# Nanobody substitutions against a bacterial integrase

The target is a bacterial integrase, possibly a single domain of it.

Target sequence: MKLNARQVETAKPKDKAYKLADGGGLYLLVNTNGSRYWRLKYRFAGKEKLLALGVYPDVSLAVAVNDG

Starting nanobody (VHH), numbered sequentially rather than by an antibody scheme: QVQLVESGGGLVQAGGSLRLSCAASGSISSIEYKGWYRQAPGKERELVAAIIENGRTLYADSVKGRFTISRDNAKNTVYLQMNSLKPEDTAVYYCNFILRTLGDDPGPGGDYWGKGTPVTVSS

Predicted structure:
């Protein structure tokens, strides 16, 4: 399920940090204080790893401009 | 073994354009993530643009609308089209690939970085 800009912009903090999945291991982490971080979950050497991509809105989703 | 080779950097005047390329060599199974990062002197390295395996893209706010990430999966290559360049875009640009390990098989999975390609935007 792919996130849209409104879902990201309006994500509200909860009592515990939670994730909004975009697909392909990409998700938005919503912390209890309302900060939102892009992370990519991937596998390496049989273990699950997380790549920190940046803080929304300093880093944001965009529609690819090529047909890919 | 996997090596990333960047090209397309150089000196350009403000308002100009450059197209960066980064190709992965070697036997590669699956590329989970392709990203462009940059580091200006005295600053921390920052994400510029990323494209994941399913085609989703992310951009730093400072480059959105000016830079476009794209890829050619058949060539294991990522591109960065940089338009409307500004002096603040001056940095060394690095490509980063993350390769997915397939099951339990040993392979060239992991986090790979290019050596960087300098970009200088003169005013």
């Amino acid at each position: 399920m792919k996130l849209n800009a409104r879902q990201v912009e309006t994500a509200k903090p909860k009592d515990k940090a939670y994730k909004l999945a975009d697909g392909g291991g990409l998700y938005l982490l919503v912390n209890t204080n309302g900060s939102r971080y892009w992370r990519l979950k991937y596998r390496f050497a049989g273990k699950e790893k997380l790549l920190a991509l940046g803080v929304y809105p300093d880093v944001s989703l965009a529609v690819a401009v090529n047909d890919g | 073994q996997v090596q990333l080779v960047e090209s397309g950097g150089g000196l350009v005047q403000a308002g100009g354009s450059l197209r960066l390329s980064c190709a992965a060599s070697g036997s590669i199974s699956s590329i989970e993530y392709k990203g462009w990062y940059r580091q200006a002197p005295g600053k921390e390295r920052e994400l510029v643009a990323a494209i994941i395996e399913n085609g989703r893209t992310l951009y730093a706010d400072s480059v959105k609308g000016r830079f476009t990430i794209s890829r050619d999966n058949a060539k294991n290559t990522v591109y960065l089209q940089m338009n409307s360049l500004k002096p603040e875009d001056t940095a060394v640009y690095y490509c980063n690939f993350i390769l997915r390990t397939l099951g339990d098989d040993p392979g060239p999975g992991g986090d790979y970085w290019g050596k960087g390609t300098p970009v200088t935007v003169s005013s």

All structures and binding effects here are inferred by computation, not measured.

## Design 1: L58N

Binder L58, in CDR2, rests against target L26, W38, V59, S60 and L61. The model says L58N greatly weakens the interface with the target. No reliable pose emerges, but the likely cost is placing a polar amide in a largely hydrophobic patch. The starting design remains the running best.

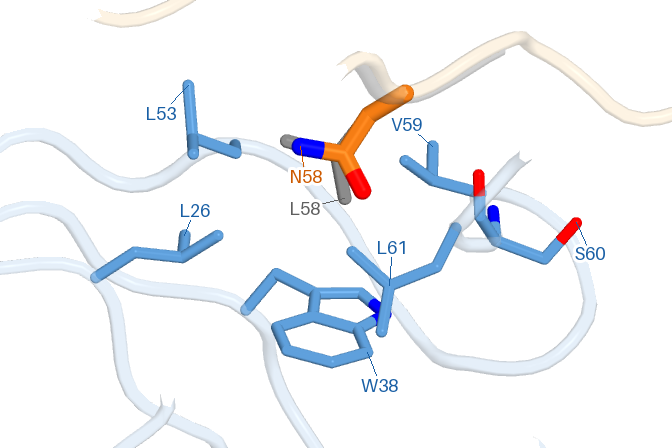
L58N laid onto the earlier pose near target L26, W38 and V59, with the old side chain gray, the new one orange and target residues blue. The close-ups each come from a single predicted structure, whose polar contacts are dashed; the text follows the consensus of the predictions, so the two can differ.

## Design 2: R56F and T57P

In CDR2, R56 touches target K2, hydrogen-bonds to the L3 backbone and forms a salt bridge with D22, while binder T57 shares a backbone hydrogen bond with target A62. Following R56F and T57P, this binder is predicted to bind more weakly, and both are dropped. Its placement is uncertain. Proline lacks a backbone NH and could disturb the pairing with target A62, though this design cannot separate the two substitutions.

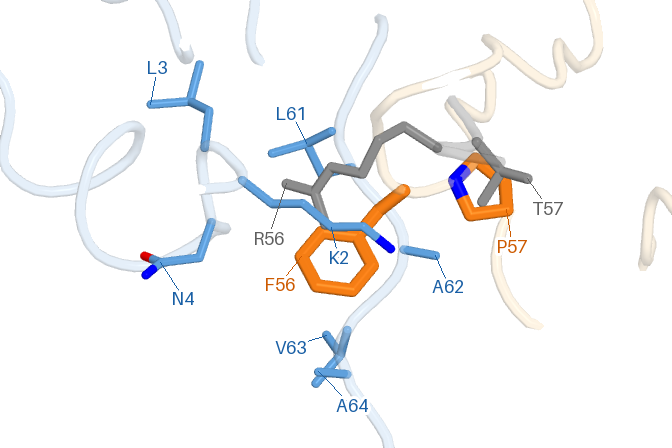
R56F and T57P with target K2, L3 and A62.

## Design 3: I98M

I98, in CDR3, lies against target Y42 and L51. I98M may render the binder less potent in predicted binding than the running best, so isoleucine stays. The model settles on no dependable pose. Methionine is also hydrophobic, so the branched, less flexible shape of isoleucine may be what matters.

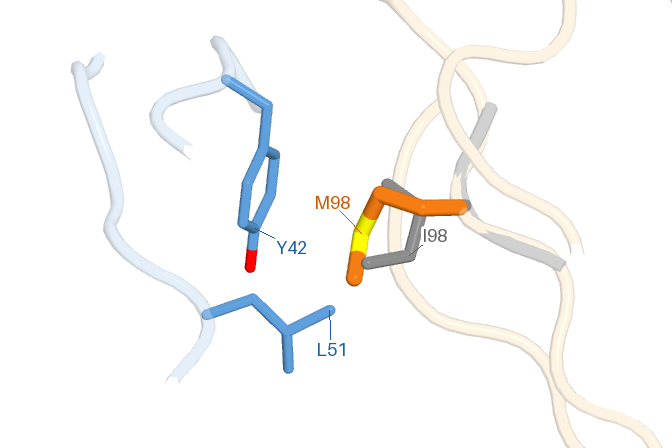
I98M with target Y42 and L51.

## Design 4: T57Y and G109W

T57 pairs with the backbone of target A62, and G109 in CDR3 grazes target F44. The model says T57Y and G109W together weaken the interface severely, and neither is kept. The complex cannot be placed with confidence. Either aromatic ring might be too bulky for its site.

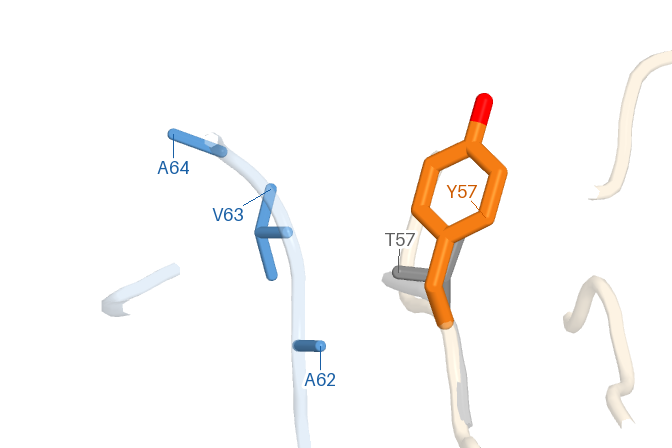
T57Y with target A62, V63 and A64.

## Design 5: R56K

Binder R56 engages target K2, L3 and D22. Following R56K, this binder is expected to bind about as strongly as before. The pose changes, and lysine hydrogen-bonds to the backbone of target G24 instead. This suggests that the salt bridge is replaceable, although arginine is retained.

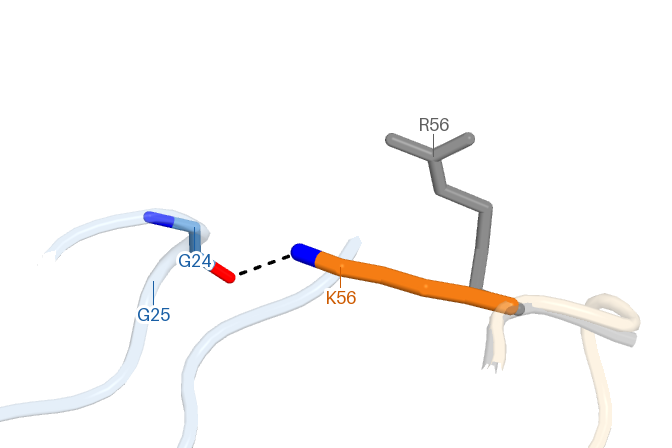
R56K with target G24 and G25, the old binder laid onto the new pose.

## Design 6: R56F

R56F alone replaces the arginine that bridges to target D22 and contacts K2 and L3. It may leave the binder less potent in computed binding than the running best, and is set aside. The ring touches target K2, L3, D22, L26 and L61, but the polar bonds are gone. Binder L58 also loses target L26 and S60, and binder E32 loses target Y42. The ring probably suits this charged spot poorly and may compete with its neighbor L58.

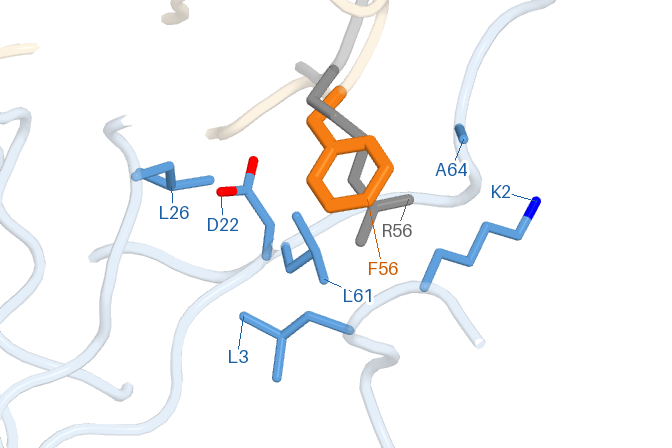
R56F with target K2, L3, D22, L26 and L61.

## Design 7: L99I

L99, in CDR3, has no persistent contact with the target. The model says L99I leaves the interface essentially intact. Isoleucine makes no lasting contact either, which probably explains the tolerance. Leucine stays.

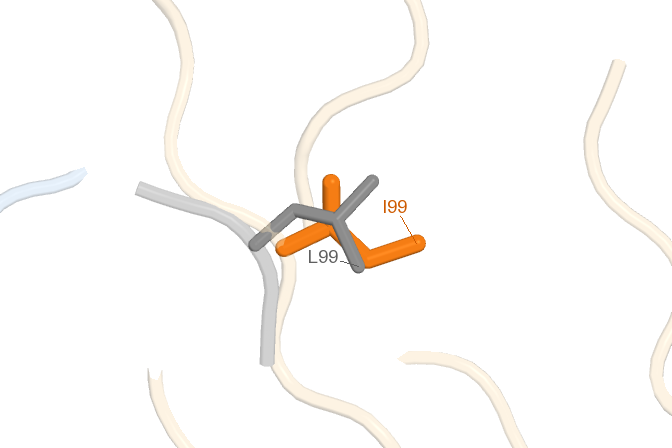
L99I, with no target residue near enough to draw.

## Design 8: G55L and I98Y

G55, in CDR2, makes no regular target contact, whereas I98 meets target Y42 and L51. Following G55L and I98Y, this binder is predicted to bind far more weakly, and both are discarded. No trustworthy pose results. A poor fit for tyrosine would agree with I98M, but losing glycine could also strain CDR2.

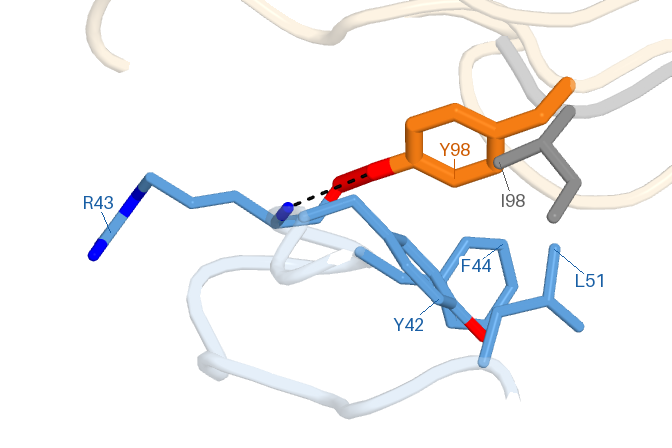
I98Y with target Y42, F44 and L51.

## Design 9: G110S

G110, in CDR3, only brushes target F44. G110S may leave the binder about as potent in modelled binding as the running best, and is not adopted. Serine sits against target F44 while binder E32 loses target Y42, and these changes may offset each other.

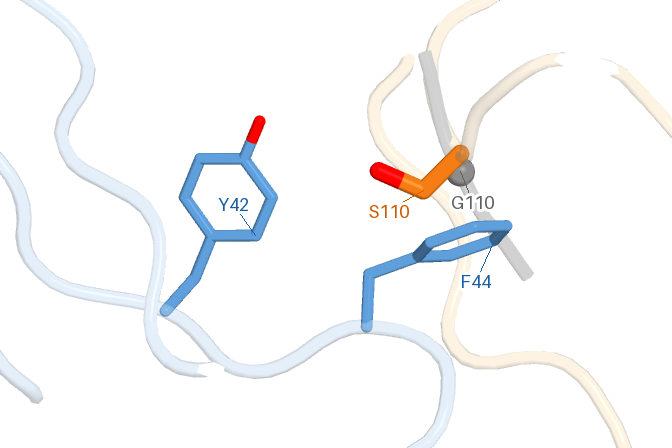
G110S with target Y42 and F44.

## Design 10: G110P

G110P replaces the same glycine at the edge of target F44. The model says it strengthens the interface, making this design the running best. Proline lies against target Y42, which binder E32 again releases. Proline rings pair well with aromatic side chains, and this one may also stiffen a glycine-rich loop in a way serine cannot.

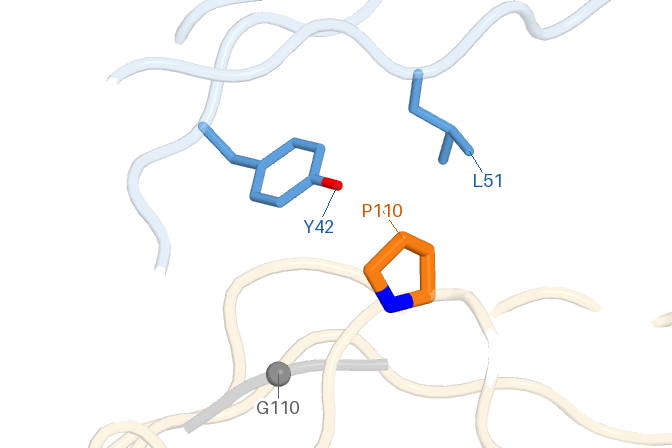
G110P with target Y42 and L51, the old binder laid onto the new pose.

## Design 11: G109A and P110R

Binder G109 skims target F44, and P110 rests on target Y42. Following G109A and P110R, this binder is expected to bind much more weakly, so the pair is dropped. The pose is unresolved. Trading proline for a long, charged side chain beside an aromatic patch is a plausible cause, but it is not isolated here.

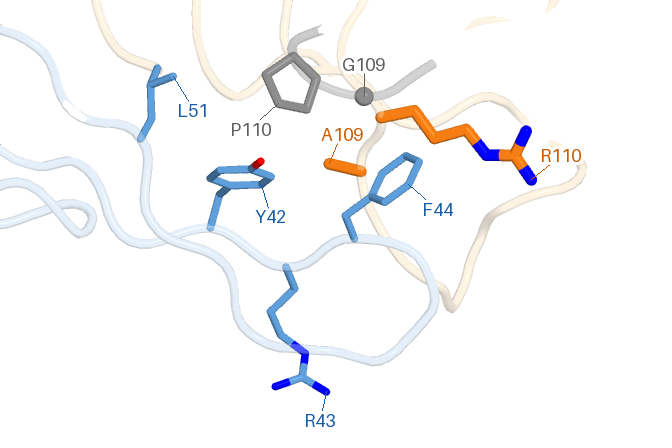
G109A and P110R laid onto the earlier pose, with target Y42 and F44.

## Design 12: Y59D

Y59, in CDR2, shares a backbone hydrogen bond with target S60 and touches target A62. Y59D may render the binder more potent in predicted binding than the running best, and is carried forward with G110P. Aspartate preserves both contacts, while binder L58 exchanges target V59 for L53. The ring appears unnecessary, but the contacts do not clearly explain the gain.

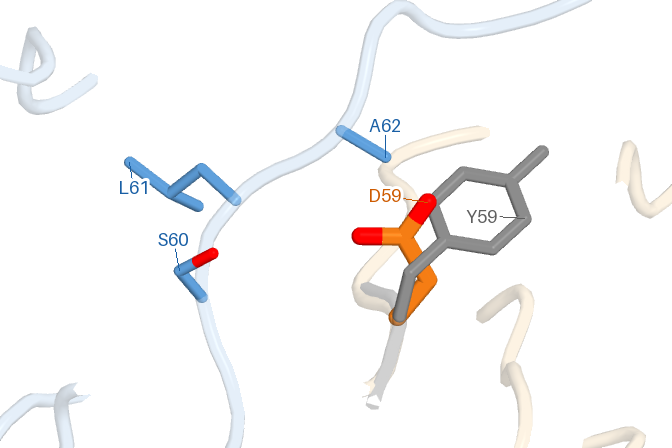
Y59D with target S60, L61 and A62.

## Design 13: T57A and G109A

T57 bonds to the backbone of target A62, and G109 lightly meets target F44. The model says T57A and G109A together strengthen the interface, and both join the running best. A57 keeps the backbone bond and nestles against target A62 and A64, while A109 still only grazes target F44. Binder I51 and I69 now reach target A64, and binder L58 regains target V59 but loses L26.

A smaller side chain at 57 may let the target approach more closely, though neither substitution is tested alone. The presence of G109A here also points to P110R as the likelier problem in design 11.

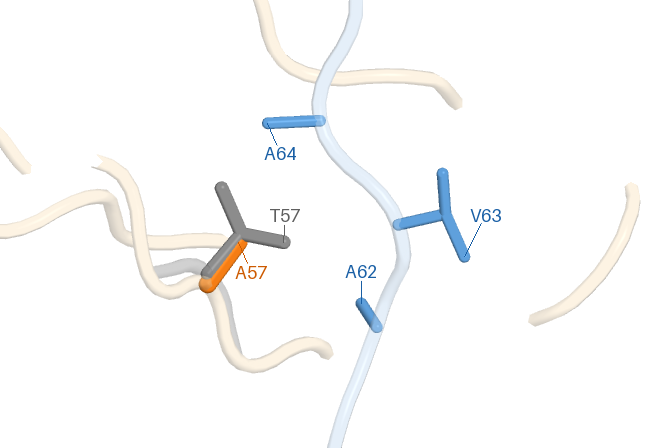
T57A with target A62, V63 and A64.

## Design 14: R56S and L102R

R56 bonds with target L3 and D22 but lies close to the like charge of target K2, while L102 in CDR3 has no stable contact. Following R56S and L102R, this binder is predicted to bind about as strongly as before, and neither is kept. Serine hydrogen-bonds to target D22, and R102 finds no steady partner. Binder I52 gains target G24, and binder N54 gains hydrogen bonds to target K2 and G23, possibly compensating for the lost salt bridge.

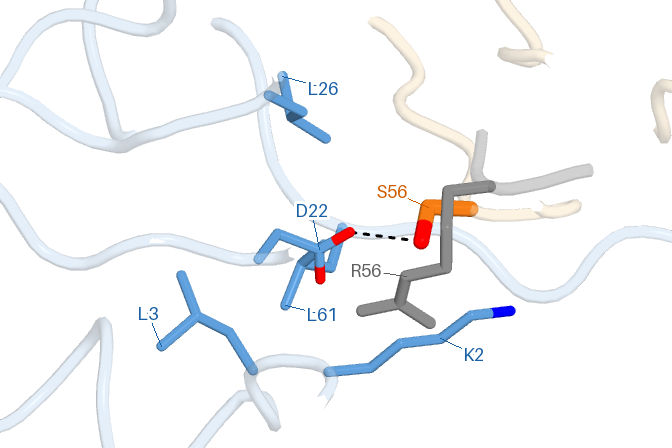
R56S with target K2, L3 and D22.

## Design 15: G107A

G107, in CDR3, makes only glancing contact with target F44. G107A may leave the binder about as potent in computed binding as the running best. Alanine's contact is just as marginal, so the methyl group seems to add little. Glycine stays.

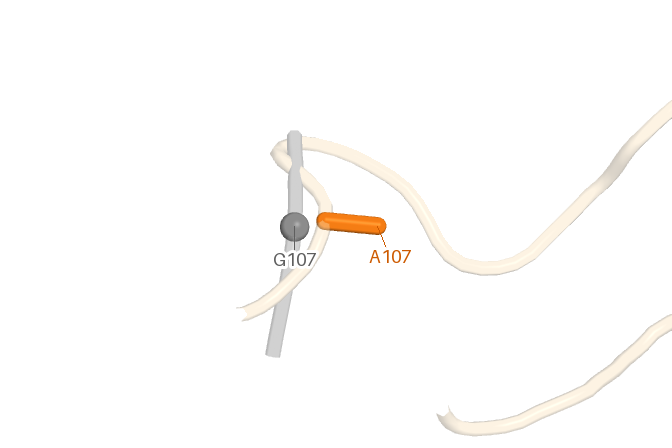
G107A, with no target residue within drawing range.

## Design 16: R56S

R56S alone removes the arginine contacting target K2, L3 and D22. The model says it leaves the interface about as strong, and R56 is retained. Serine again bonds to target D22, and binder N54 to target K2 and G23, so these bonds do not need L102R. Together with reduced charge repulsion, they may balance the loss of arginine's contacts.

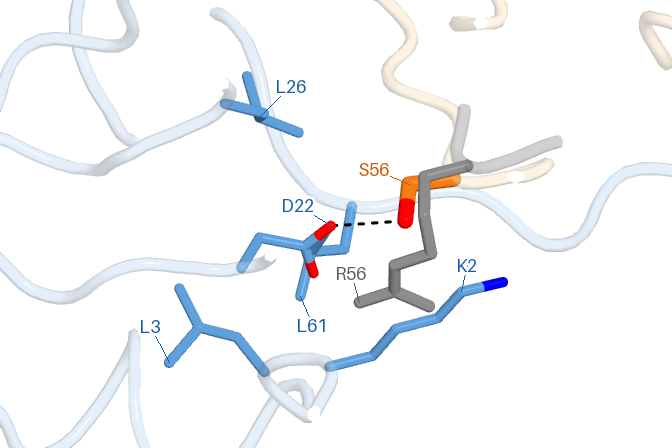
R56S with target K2, D22 and L26.

## Design 17: K34R

K34, in CDR1, has no consistent target partner. Following K34R, this binder is expected to bind about as strongly as before, and lysine stays. Arginine also lacks a steady contact, and binder I69 loses its packing against target A64 at little apparent cost.

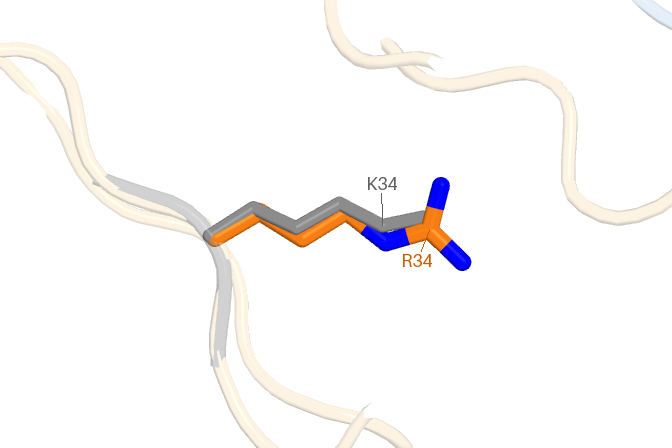
K34R, with no target residue close enough to show.

## The final design and what the target wants

Design 13 is the best overall. It carries T57A, Y59D, G109A and G110P, has a confidently modelled interface and is predicted to bind far better than the start.

Final sequence: QVQLVESGGGLVQAGGSLRLSCAASGSISSIEYKGWYRQAPGKERELVAAIIENGRALDADSVKGRFTISRDNAKNTVYLQMNSLKPEDTAVYYCNFILRTLGDDPGPAPDYWGKGTPVTVSS

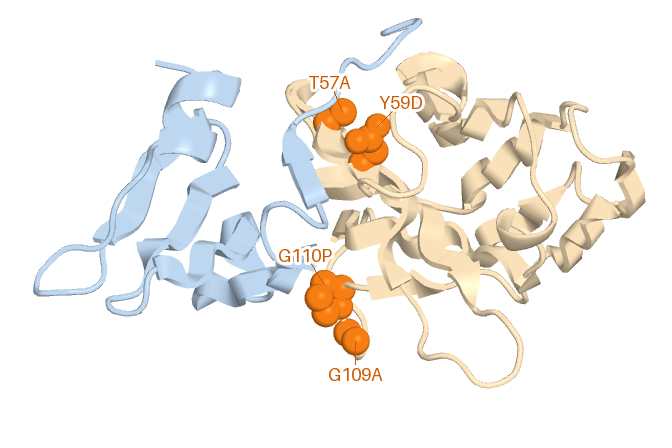
The final complex, with the target pale blue, the binder pale orange and the side chains changed by T57A, Y59D, G109A and G110P as orange spheres.

The predictions favor a CDR2 that pairs its backbone with target S60 and A62 and sets leucine 58 against target W38, L53, V59 and L61. They prefer aspartate to tyrosine at 59, and favor small alanines at 57 and 109 as a pair. At 56, polar arginine, lysine and serine perform similarly.

Binder Y33, L47 and I52 cover more of the hydrophobic surface, and D61 and K64 add hydrogen bonds. Framework residues 68 to 71 meet target A64, V65 and D67. None of these binder positions is varied, so their preferences remain untested.

In CDR3, the predictions favor compact nonpolar side chains: isoleucine 98 against target Y42 and L51, and proline 110 against target Y42 and F44. The substitutions tried at 34, 99, 102 and 107, which have little target contact, make little difference.

The predictions argue against polar asparagine at 58, phenylalanine at 56 and methionine at 98. Proline or tyrosine at 57, leucine at 55, tyrosine at 98, tryptophan at 109 and arginine at 110 also warrant caution, although each is seen only alongside another substitution.